A binder at this site on L-rhamnose mutarotase, from Gammaproteobacteria, faces a mixed chemical problem. It must cover a helix of alanines and other nonpolar side chains while accommodating the arginines and acids around it.

The target sequence is: MQQHVLMIDLVDDETMIGEYVAWHASGAVPASVISSIRDSGITAMNIYRVANRLAMVIEVTDDFSFKSKAVSDREDPDVVAWEALMARFQRPLPCAEPGEKWVIGELIFNLTATS

The starting antibody Fv is: VH: EVKLHQSGAELVNPGASVKISCKAPGYDQTPNIIEWVKQRPGHGLEWIGEIFPGSGFKNYNEKFKDKATFTADTSSNTAYMQLSSLTSDDSAVYYCAKFPEVYWGQGTTVTVSS VL: DIELTQSPSSMYASLGERVTITCKASQDIDENLNWFQQKPGKSPKTLIYHAEYSFDGVPSRFSGSGSGQDYSLIISSLEFEDMGIYYCLQQEFLPLTFGGGTKLELK

The predicted pose of the binder on its target:
Amino acid sequence: MQQHVLMIDLVDDETMIGEYVAWHASGAVPASVISSIRDSGITAMNIYRVANRLAMVIEVTDDFSFKSKAVSDREDPDVVAWEALMARFQRPLPCAEPGEKWVIGELIFNLTATS
Amino acid sequence: EVKLHQSGAELVNPGASVKISCKAPGYDQTPNIIEWVKQRPGHGLEWIGEIFPGSGFKNYNEKFKDKATFTADTSSNTAYMQLSSLTSDDSAVYYCAKFPEVYWGQGTTVTVSS
Amino acid sequence: DIELTQSPSSMYASLGERVTITCKASQDIDENLNWFQQKPGKSPKTLIYHAEYSFDGVPSRFSGSGSGQDYSLIISSLEFEDMGIYYCLQQEFLPLTFGGGTKLELK
Repeated sequence: MQQHVLMIDLVDDETMIGEYVAWHASGAVPASVISSIRDSGITAMNIYRVANRLAMVIEVTDDFSFKSKAVSDREDPDVVAWEALMARFQRPLPCAEPGEKWVIGELIFNLTATS
Repeated sequence: EVKLHQSGAELVNPGASVKISCKAPGYDQTPNIIEWVKQRPGHGLEWIGEIFPGSGFKNYNEKFKDKATFTADTSSNTAYMQLSSLTSDDSAVYYCAKFPEVYWGQGTTVTVSS
Repeated sequence: DIELTQSPSSMYASLGERVTITCKASQDIDENLNWFQQKPGKSPKTLIYHAEYSFDGVPSRFSGSGSGQDYSLIISSLEFEDMGIYYCLQQEFLPLTFGGGTKLELK
């Protein structure tokens, strides 16, 4: 079991932020997108917001791969459609590479590992 | 089978308004955005703007923000575009499209007589 | 606004010929580019979405490729029904913008 943190911004507009949040309300995310997430080896996913900044925390199986998920996502029309819709609201972090959306956070401290 | 159905052709006087409808068939639960596009005879395509039918949230191309008004009726799965203060420059074919998968309507021809 | 430059603006091609149409964006559009065909007097028909995915019911001779700023539509073997105008459309940035079109005619 591994944990990853990913970050992205939203367009800094109250109405756009509200619309993005509404798309993530219970039952609003398409079932096919939810199934794709689970099938990739993501066992937990929480998205947190502070102002226009998002942090996504995922727990994944030991065989999970971001590369494998990216390949699978590009082949799934429902995921492609959902990601296109989400992109209307999202803004890359200033540090993102061209074309990069969610940026993977670097782990800089683990309390358990220092014991 | 047919993706989007638009209302029929309009012949209107200068200064009038016209309201074009765009109906998506069925019980589509997929997230969607209805895009509106203008095509003048022999010209390219211009994006007028979009509406998120579920919330009524709208984005307008700055060029058209004083020309077009979008509304939607989720109970009938229909989006609308009203064009106001019509001039000869507004004579065009108007399309709706359903994003993200980009299904097109059949188009609505608007002719502004003089 | 993102400018999409299509090349060529028009071309003649023979039946069975491999045809390539290009679309160059003024900045990186993260593969959020669609290709569609419009025949005279008809509504547009989407061929390719997100640079490379075939739309449902589109013949396999149509394919798309590209990334960043550079995208291509390929017709592997031209058929009679492929005549018309081809457009690219980007949906990464607002306002959404279209290429100027490529008119494809029989030689």

The structures and changes in binding here are all computed, never measured. H: and L: mark the antibody's heavy and light chains, each numbered sequentially, and unprefixed residues belong to the target. Each mutant is made from, and compared with, the best design so far, called the template.

True or false: H:P100I/L:E31D strengthens predicted binding? H:P100, in CDR-H3, rests on A81 and A84, while L:E31 grazes R74. False; predicted binding weakens. The mutant has no reliable pose, so contacts cannot explain why.

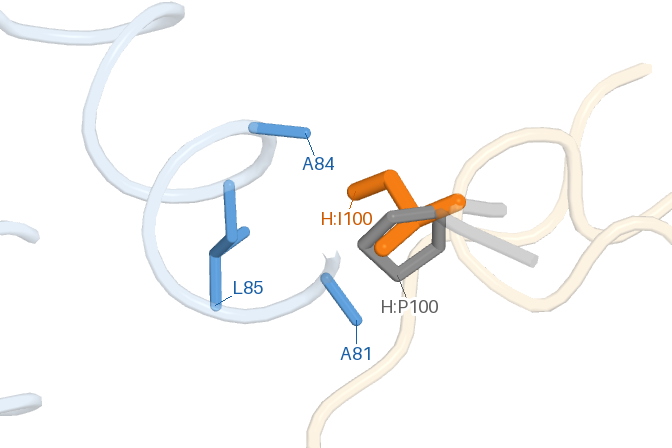
H:P100I beside A81, A84 and L85, with the old side chain gray, the new one orange and target residues blue. Throughout, dashed lines are the polar contacts of just the one model drawn; the text counts only contacts that most of the models share.

Would skipping L:D30Y/L:L94H mean missing a better binder? L:D30, in CDR-L1, touches G99 and forms a salt bridge with K101; L:L94, in CDR-L3, leans on R88. No; predicted binding declines. The pose is again uncertain, and either edit could be responsible.

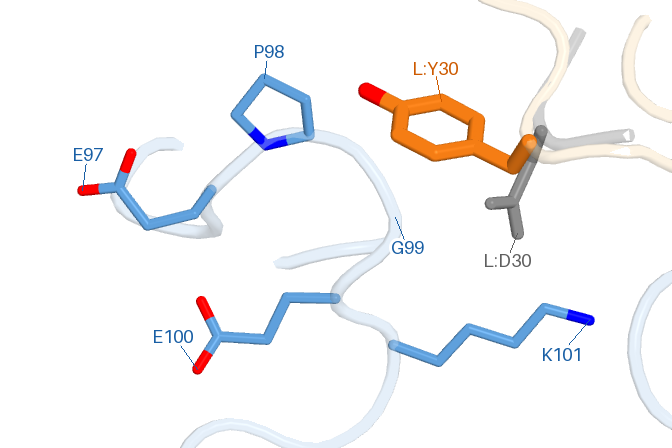
L:D30Y beside the target stretch from E97 to K101.

Might H:F57K/L:E92L be expected to bind more poorly? H:F57, in CDR-H2, covers T15, M16 and E19, and L:E92 pairs with K101. No; it should bind better, and it becomes the template. The lysine keeps only T15, while the leucine trades the salt bridge for A87. Nearby, H:F99 gains L85 as H:F52 loses it. A cation near E19 and a nonpolar group on A87 both make chemical sense, though their effects can't be separated.

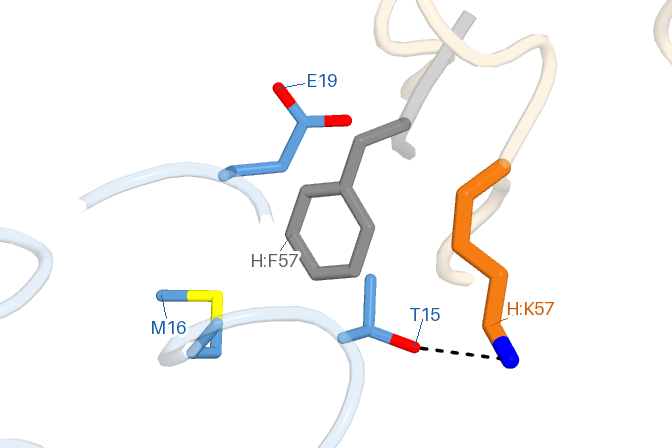
H:F57K with T15, M16 and E19.

Does predicted binding rise after H:S55A/L:L92V/L:F93Y? H:S55 hydrogen-bonds to E19, L:L92 sits on A87, and L:F93 lies against R91. No, it stays about flat. The alanine loses the hydrogen bond, the valine keeps A87 and adds a backbone hydrogen bond to R91, and the tyrosine still meets R91. These conservative swaps may simply balance out.

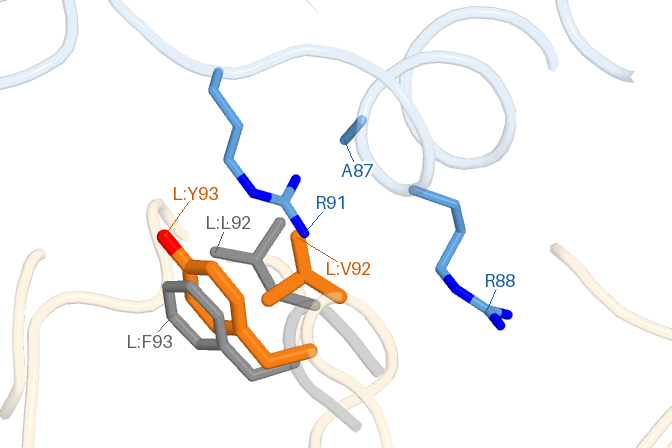
L:L92V and L:F93Y with A87, R88 and R91.

True or false: L:Y49R/L:E52R is predicted to bind less tightly than the template? Framework residue L:Y49 brushes P77 and V80, and L:E52, in CDR-L2, brushes R74. True. L:R52 hydrogen-bonds to the backbone of R74, but L:R49 makes only glancing contacts. Extra positive charge near R74 may be unwelcome, or the tyrosine may be missed.

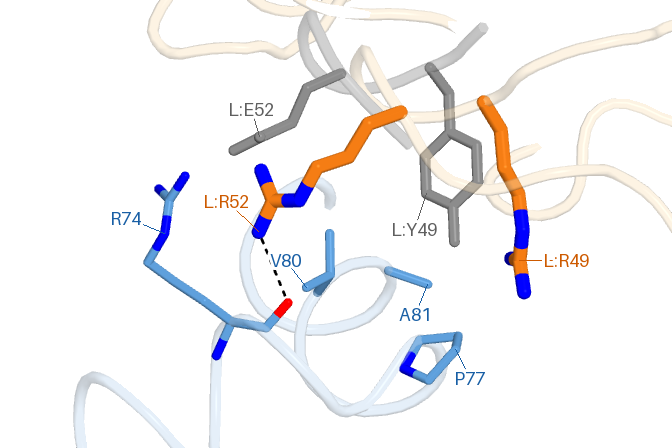
L:Y49R and L:E52R with R74, P77, V80 and A81.

Does L:Y49E/L:L92G strengthen predicted binding? It replaces the same lightly touching tyrosine and the leucine on A87. No, predicted binding gets weaker. The glutamate finds no lasting partner, the glycine swaps A87 for a backbone hydrogen bond to R91, and L:H50 loses V80. Despite some heavy-chain gains, stripping nonpolar surface from this side probably costs something.

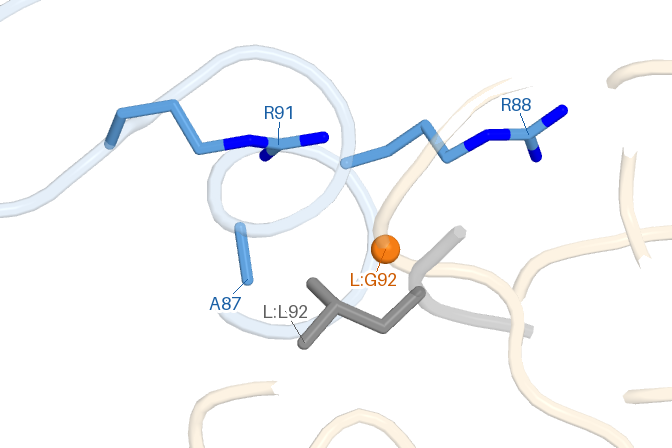
L:L92G with A87, R88 and R91.

Would dropping H:P31V/H:E101F/L:Q91L mean missing a better binder? H:P31, in CDR-H1, touches W23, H:E101 touches A81, and L:Q91 skims A84 and R88. Yes; it is predicted to bind far better and becomes the template. The pose shifts, seating the valine against A81, W82 and L85. H:F52 regains L85, H:F99 reaches A84, and H:K57 forms a salt bridge with E19. H:F101 has no steady contact, and L:L91 still only skims the helix. The gain plausibly comes from a snugger nonpolar fit, with no single edit proven responsible.

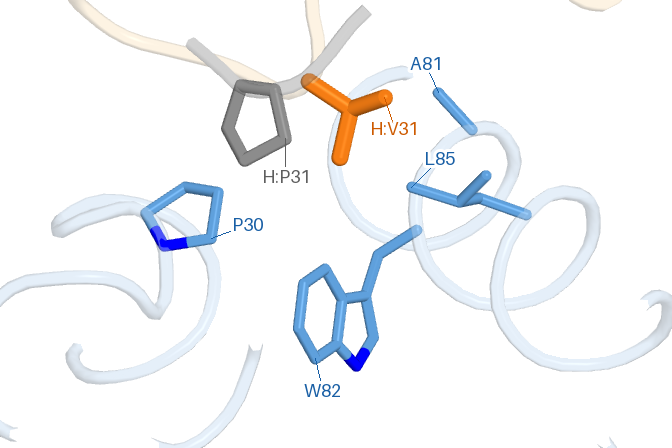
H:P31V with P30, A81, W82 and L85, the old binder laid onto the new pose.

Might H:F99L/L:L94W bind more poorly? H:F99, in CDR-H3, spans A84, L85 and R88, while L:L94 now just reaches R88. Yes, much poorer binding is expected. The tryptophan meets M16 and R88, but the leucine misses A84 and H:V31 loses W82. A smaller side chain may cover the helix less well, or the tryptophan may disturb the fit.

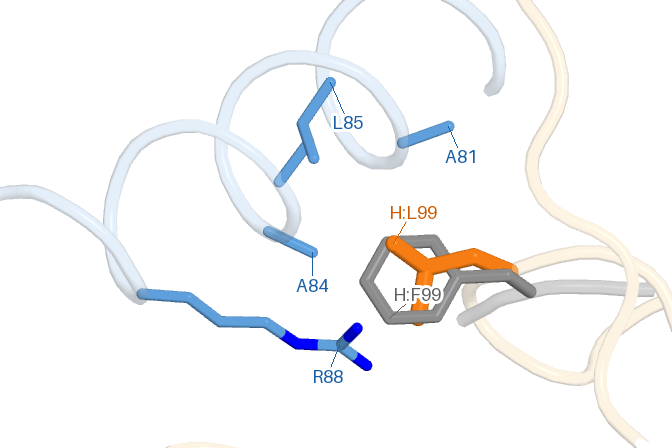
H:F99L with A81, A84, L85 and R88.

Does predicted binding rise after H:F52W/L:Y53S/L:L92K? H:F52 contacts W23 and L85, L:Y53 lies on R74, and L:L92 on A87. No, it falls sharply. The tryptophan and serine keep the same partners, and the lysine hydrogen-bonds to the backbone of A87 and Q90, while L:F93 loses R91. A cation so near R88 and R91 is one suspect, but the contacts don't settle it.

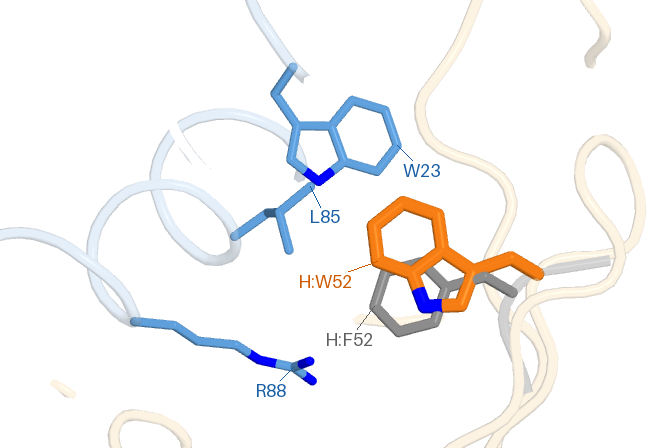
H:F52W with W23, L85 and R88.

True or false: H:F99W/L:L94Q binds less tightly than the template? Again the edits replace the ring over A84, L85 and R88 and the leucine grazing R88. False; predicted binding is roughly equal. The tryptophan keeps all those partners and adds A81, hydrogen-bonding to its backbone, while the glutamine only grazes R88. A larger aromatic apparently fits, without clear benefit.

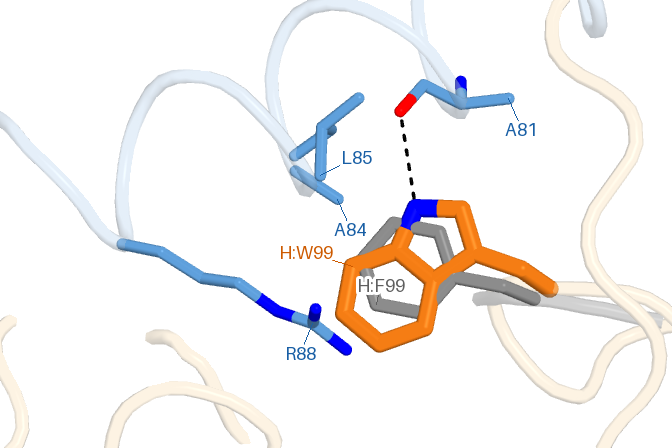
H:F99W with A81, A84, L85 and R88.

Does L:D30Y/L:F93E strengthen predicted binding? L:D30 now only skims P92 and G99, and L:F93 lies against R91. Yes, predicted binding improves, making this the template. The tyrosine settles on R91 and P92, the glutamate forms a salt bridge with R91, and L:L92 moves from A87 to R91. Arginine suits this arrangement, offering a charged tip and a greasy stem. L:D30Y fared worse earlier, with a different companion edit and a K101 salt bridge to lose, so context probably matters.

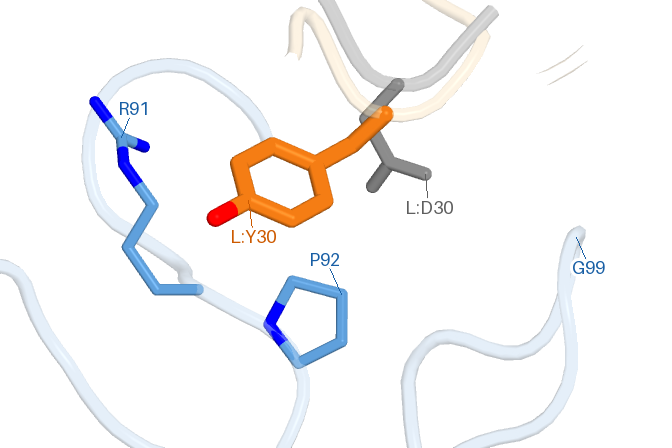
L:D30Y with R91, P92 and G99.

Would omitting H:I33W/L:Y30V/L:L94W mean missing a better binder? H:I33 grazes L85, L:Y30 covers R91 and P92, and L:L94 grazes R88. No; predicted binding declines steeply, and no dependable pose emerges. Crowding by the tryptophans and loss of the tyrosine are both possible causes.

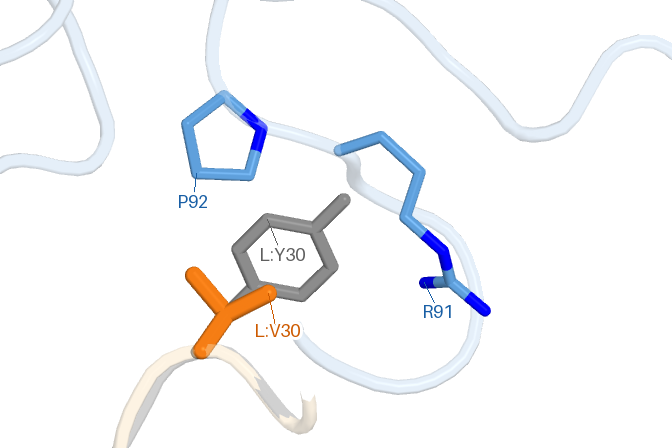
L:Y30V with R91 and P92, the mutant laid onto the template's pose.

Might H:Q29P/H:F99S bind more poorly? H:Q29, in CDR-H1, touches A31 and hydrogen-bonds through its backbone to S32; H:F99 covers A84 and L85. Yes, far poorer binding is expected. The pose shifts, the proline loses contact, and the serine trades its nonpolar partners for a hydrogen bond to R88. H:T30 loses D78, and H:V31 loses A81 and L85. Removing the ring may unseat the heavy chain, and proline may distort its loop.

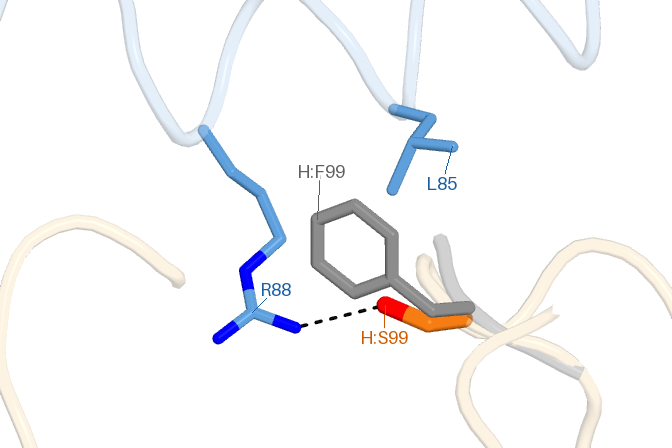
H:F99S with L85 and R88, the old binder laid onto the new pose.

Does predicted binding rise after H:Q29L/H:F99W? The same residues change, giving up the glutamine at A31 and S32 and the phenylalanine on A84 and L85. No, it stays about level. The leucine has no steady contact and neighboring CDR-H1 contacts thin out, but the tryptophan stretches from A81 to R88. Either it compensates or the glutamine's contacts matter little.

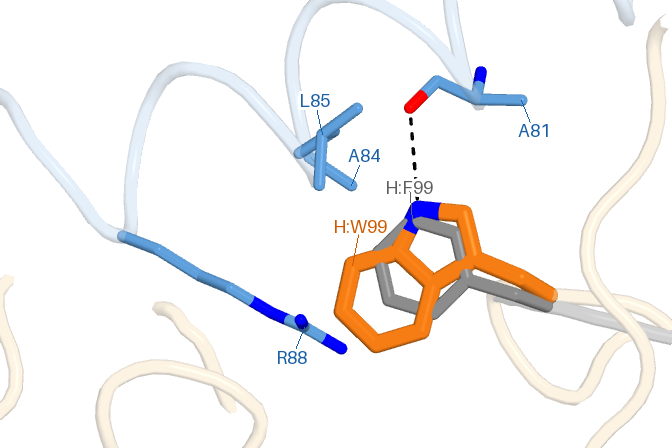
H:F99W with A81, A84, L85 and R88.

True or false: H:F99I/L:L94K binds less tightly than the template? H:F99 covers A84 and L85, and L:L94 sits at the edge of R88. True; predicted binding is far weaker, with no trustworthy pose. Isoleucine may be a poor stand-in for a flat ring, and lysine could repel R88.

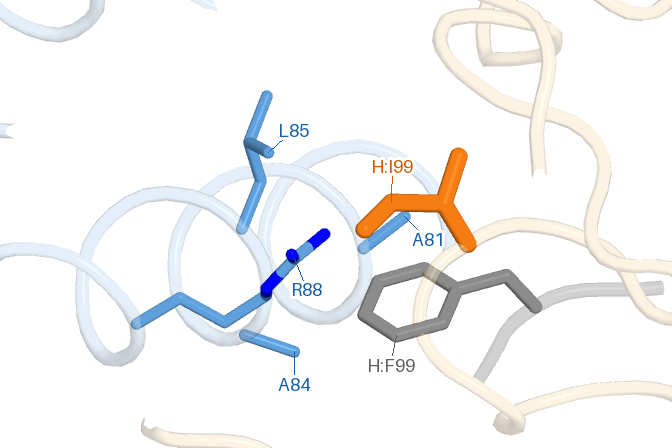
H:F99I with A81, A84, L85 and R88.

Does H:F99R/L:Y30V/L:N32F strengthen predicted binding? H:F99 lies on A84 and L85, L:Y30 on R91 and P92, and L:N32 brushes A87. No, predicted binding gets much weaker, and the pose is unresolved. Arginine seems ill suited to a nonpolar patch beside R88, though the other edits may share the blame.

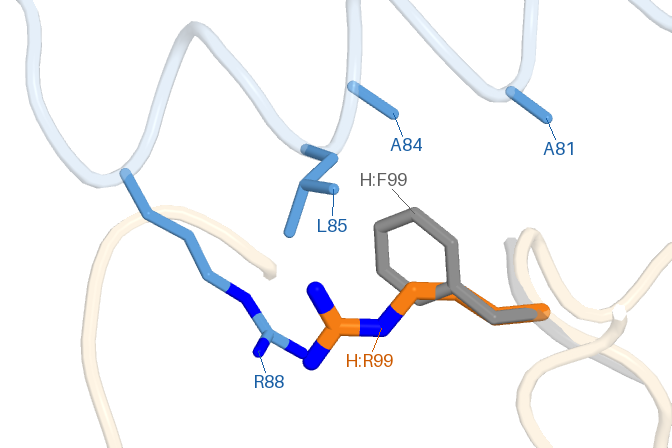
H:F99R with A81, A84, L85 and R88, the mutant laid onto the template's pose.

Would passing over H:T30S/H:K58T/L:L96Y mean missing a better binder? H:T30 hydrogen-bonds to D78, H:K58 has no lasting contact, and L:L96 grazes R88. No, it should bind about the same. The serine touches D78 without the hydrogen bond, H:T58 stays clear, and the tyrosine hydrogen-bonds to R88, while H:F52 loses L85. Gains and losses may cancel.

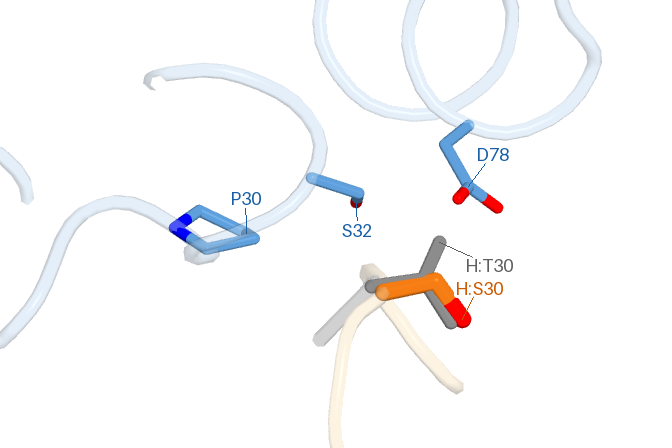
H:T30S with P30, S32 and D78.

The best design carries H:P31V/H:F57K/H:E101F and L:D30Y/L:Q91L/L:E92L/L:F93E. It has a confidently modelled interface and is predicted to bind far better than the start.

Its sequence is: VH: EVKLHQSGAELVNPGASVKISCKAPGYDQTVNIIEWVKQRPGHGLEWIGEIFPGSGKKNYNEKFKDKATFTADTSSNTAYMQLSSLTSDDSAVYYCAKFPFVYWGQGTTVTVSS VL: DIELTQSPSSMYASLGERVTITCKASQDIYENLNWFQQKPGKSPKTLIYHAEYSFDGVPSRFSGSGSGQDYSLIISSLEFEDMGIYYCLQLLELPLTFGGGTKLELK

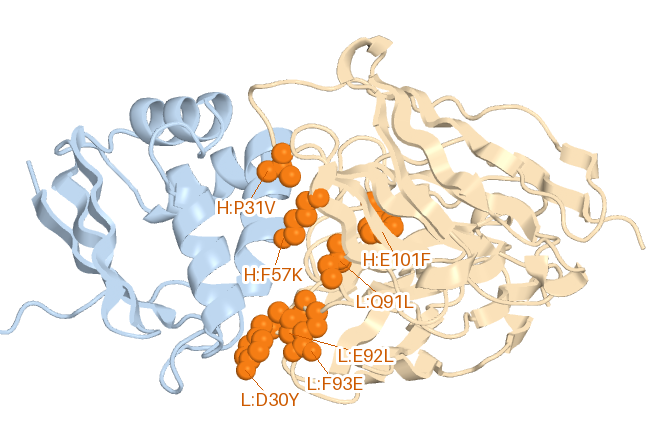
The final complex, with the target pale blue, the binder pale orange and side chains that differ from the start as orange spheres.

The predictions favor nonpolar cover for A81, W82, A84 and L85, supplied by valine at H:31, phenylalanine at H:52, proline at H:100 and an aromatic at H:99. Phenylalanine or tryptophan serves at H:99, whereas every nonaromatic replacement came in a mutant with far weaker predicted binding. Around that core, they favor complementary charges: H:E35 and H:E50 for R88, H:K57 for E19, and L:E93 for R91, with tyrosine at L:30 and leucine at L:92 against that same arginine.

They argue against new positive charges near the target's arginines, tryptophan at L:94, and giving up the tyrosines at L:30 and L:49. Since edits always came in groups, these preferences are inferences. Extra hydrogen bonds did not reliably help predicted binding, so the fit over the helix looks like the thing to protect first.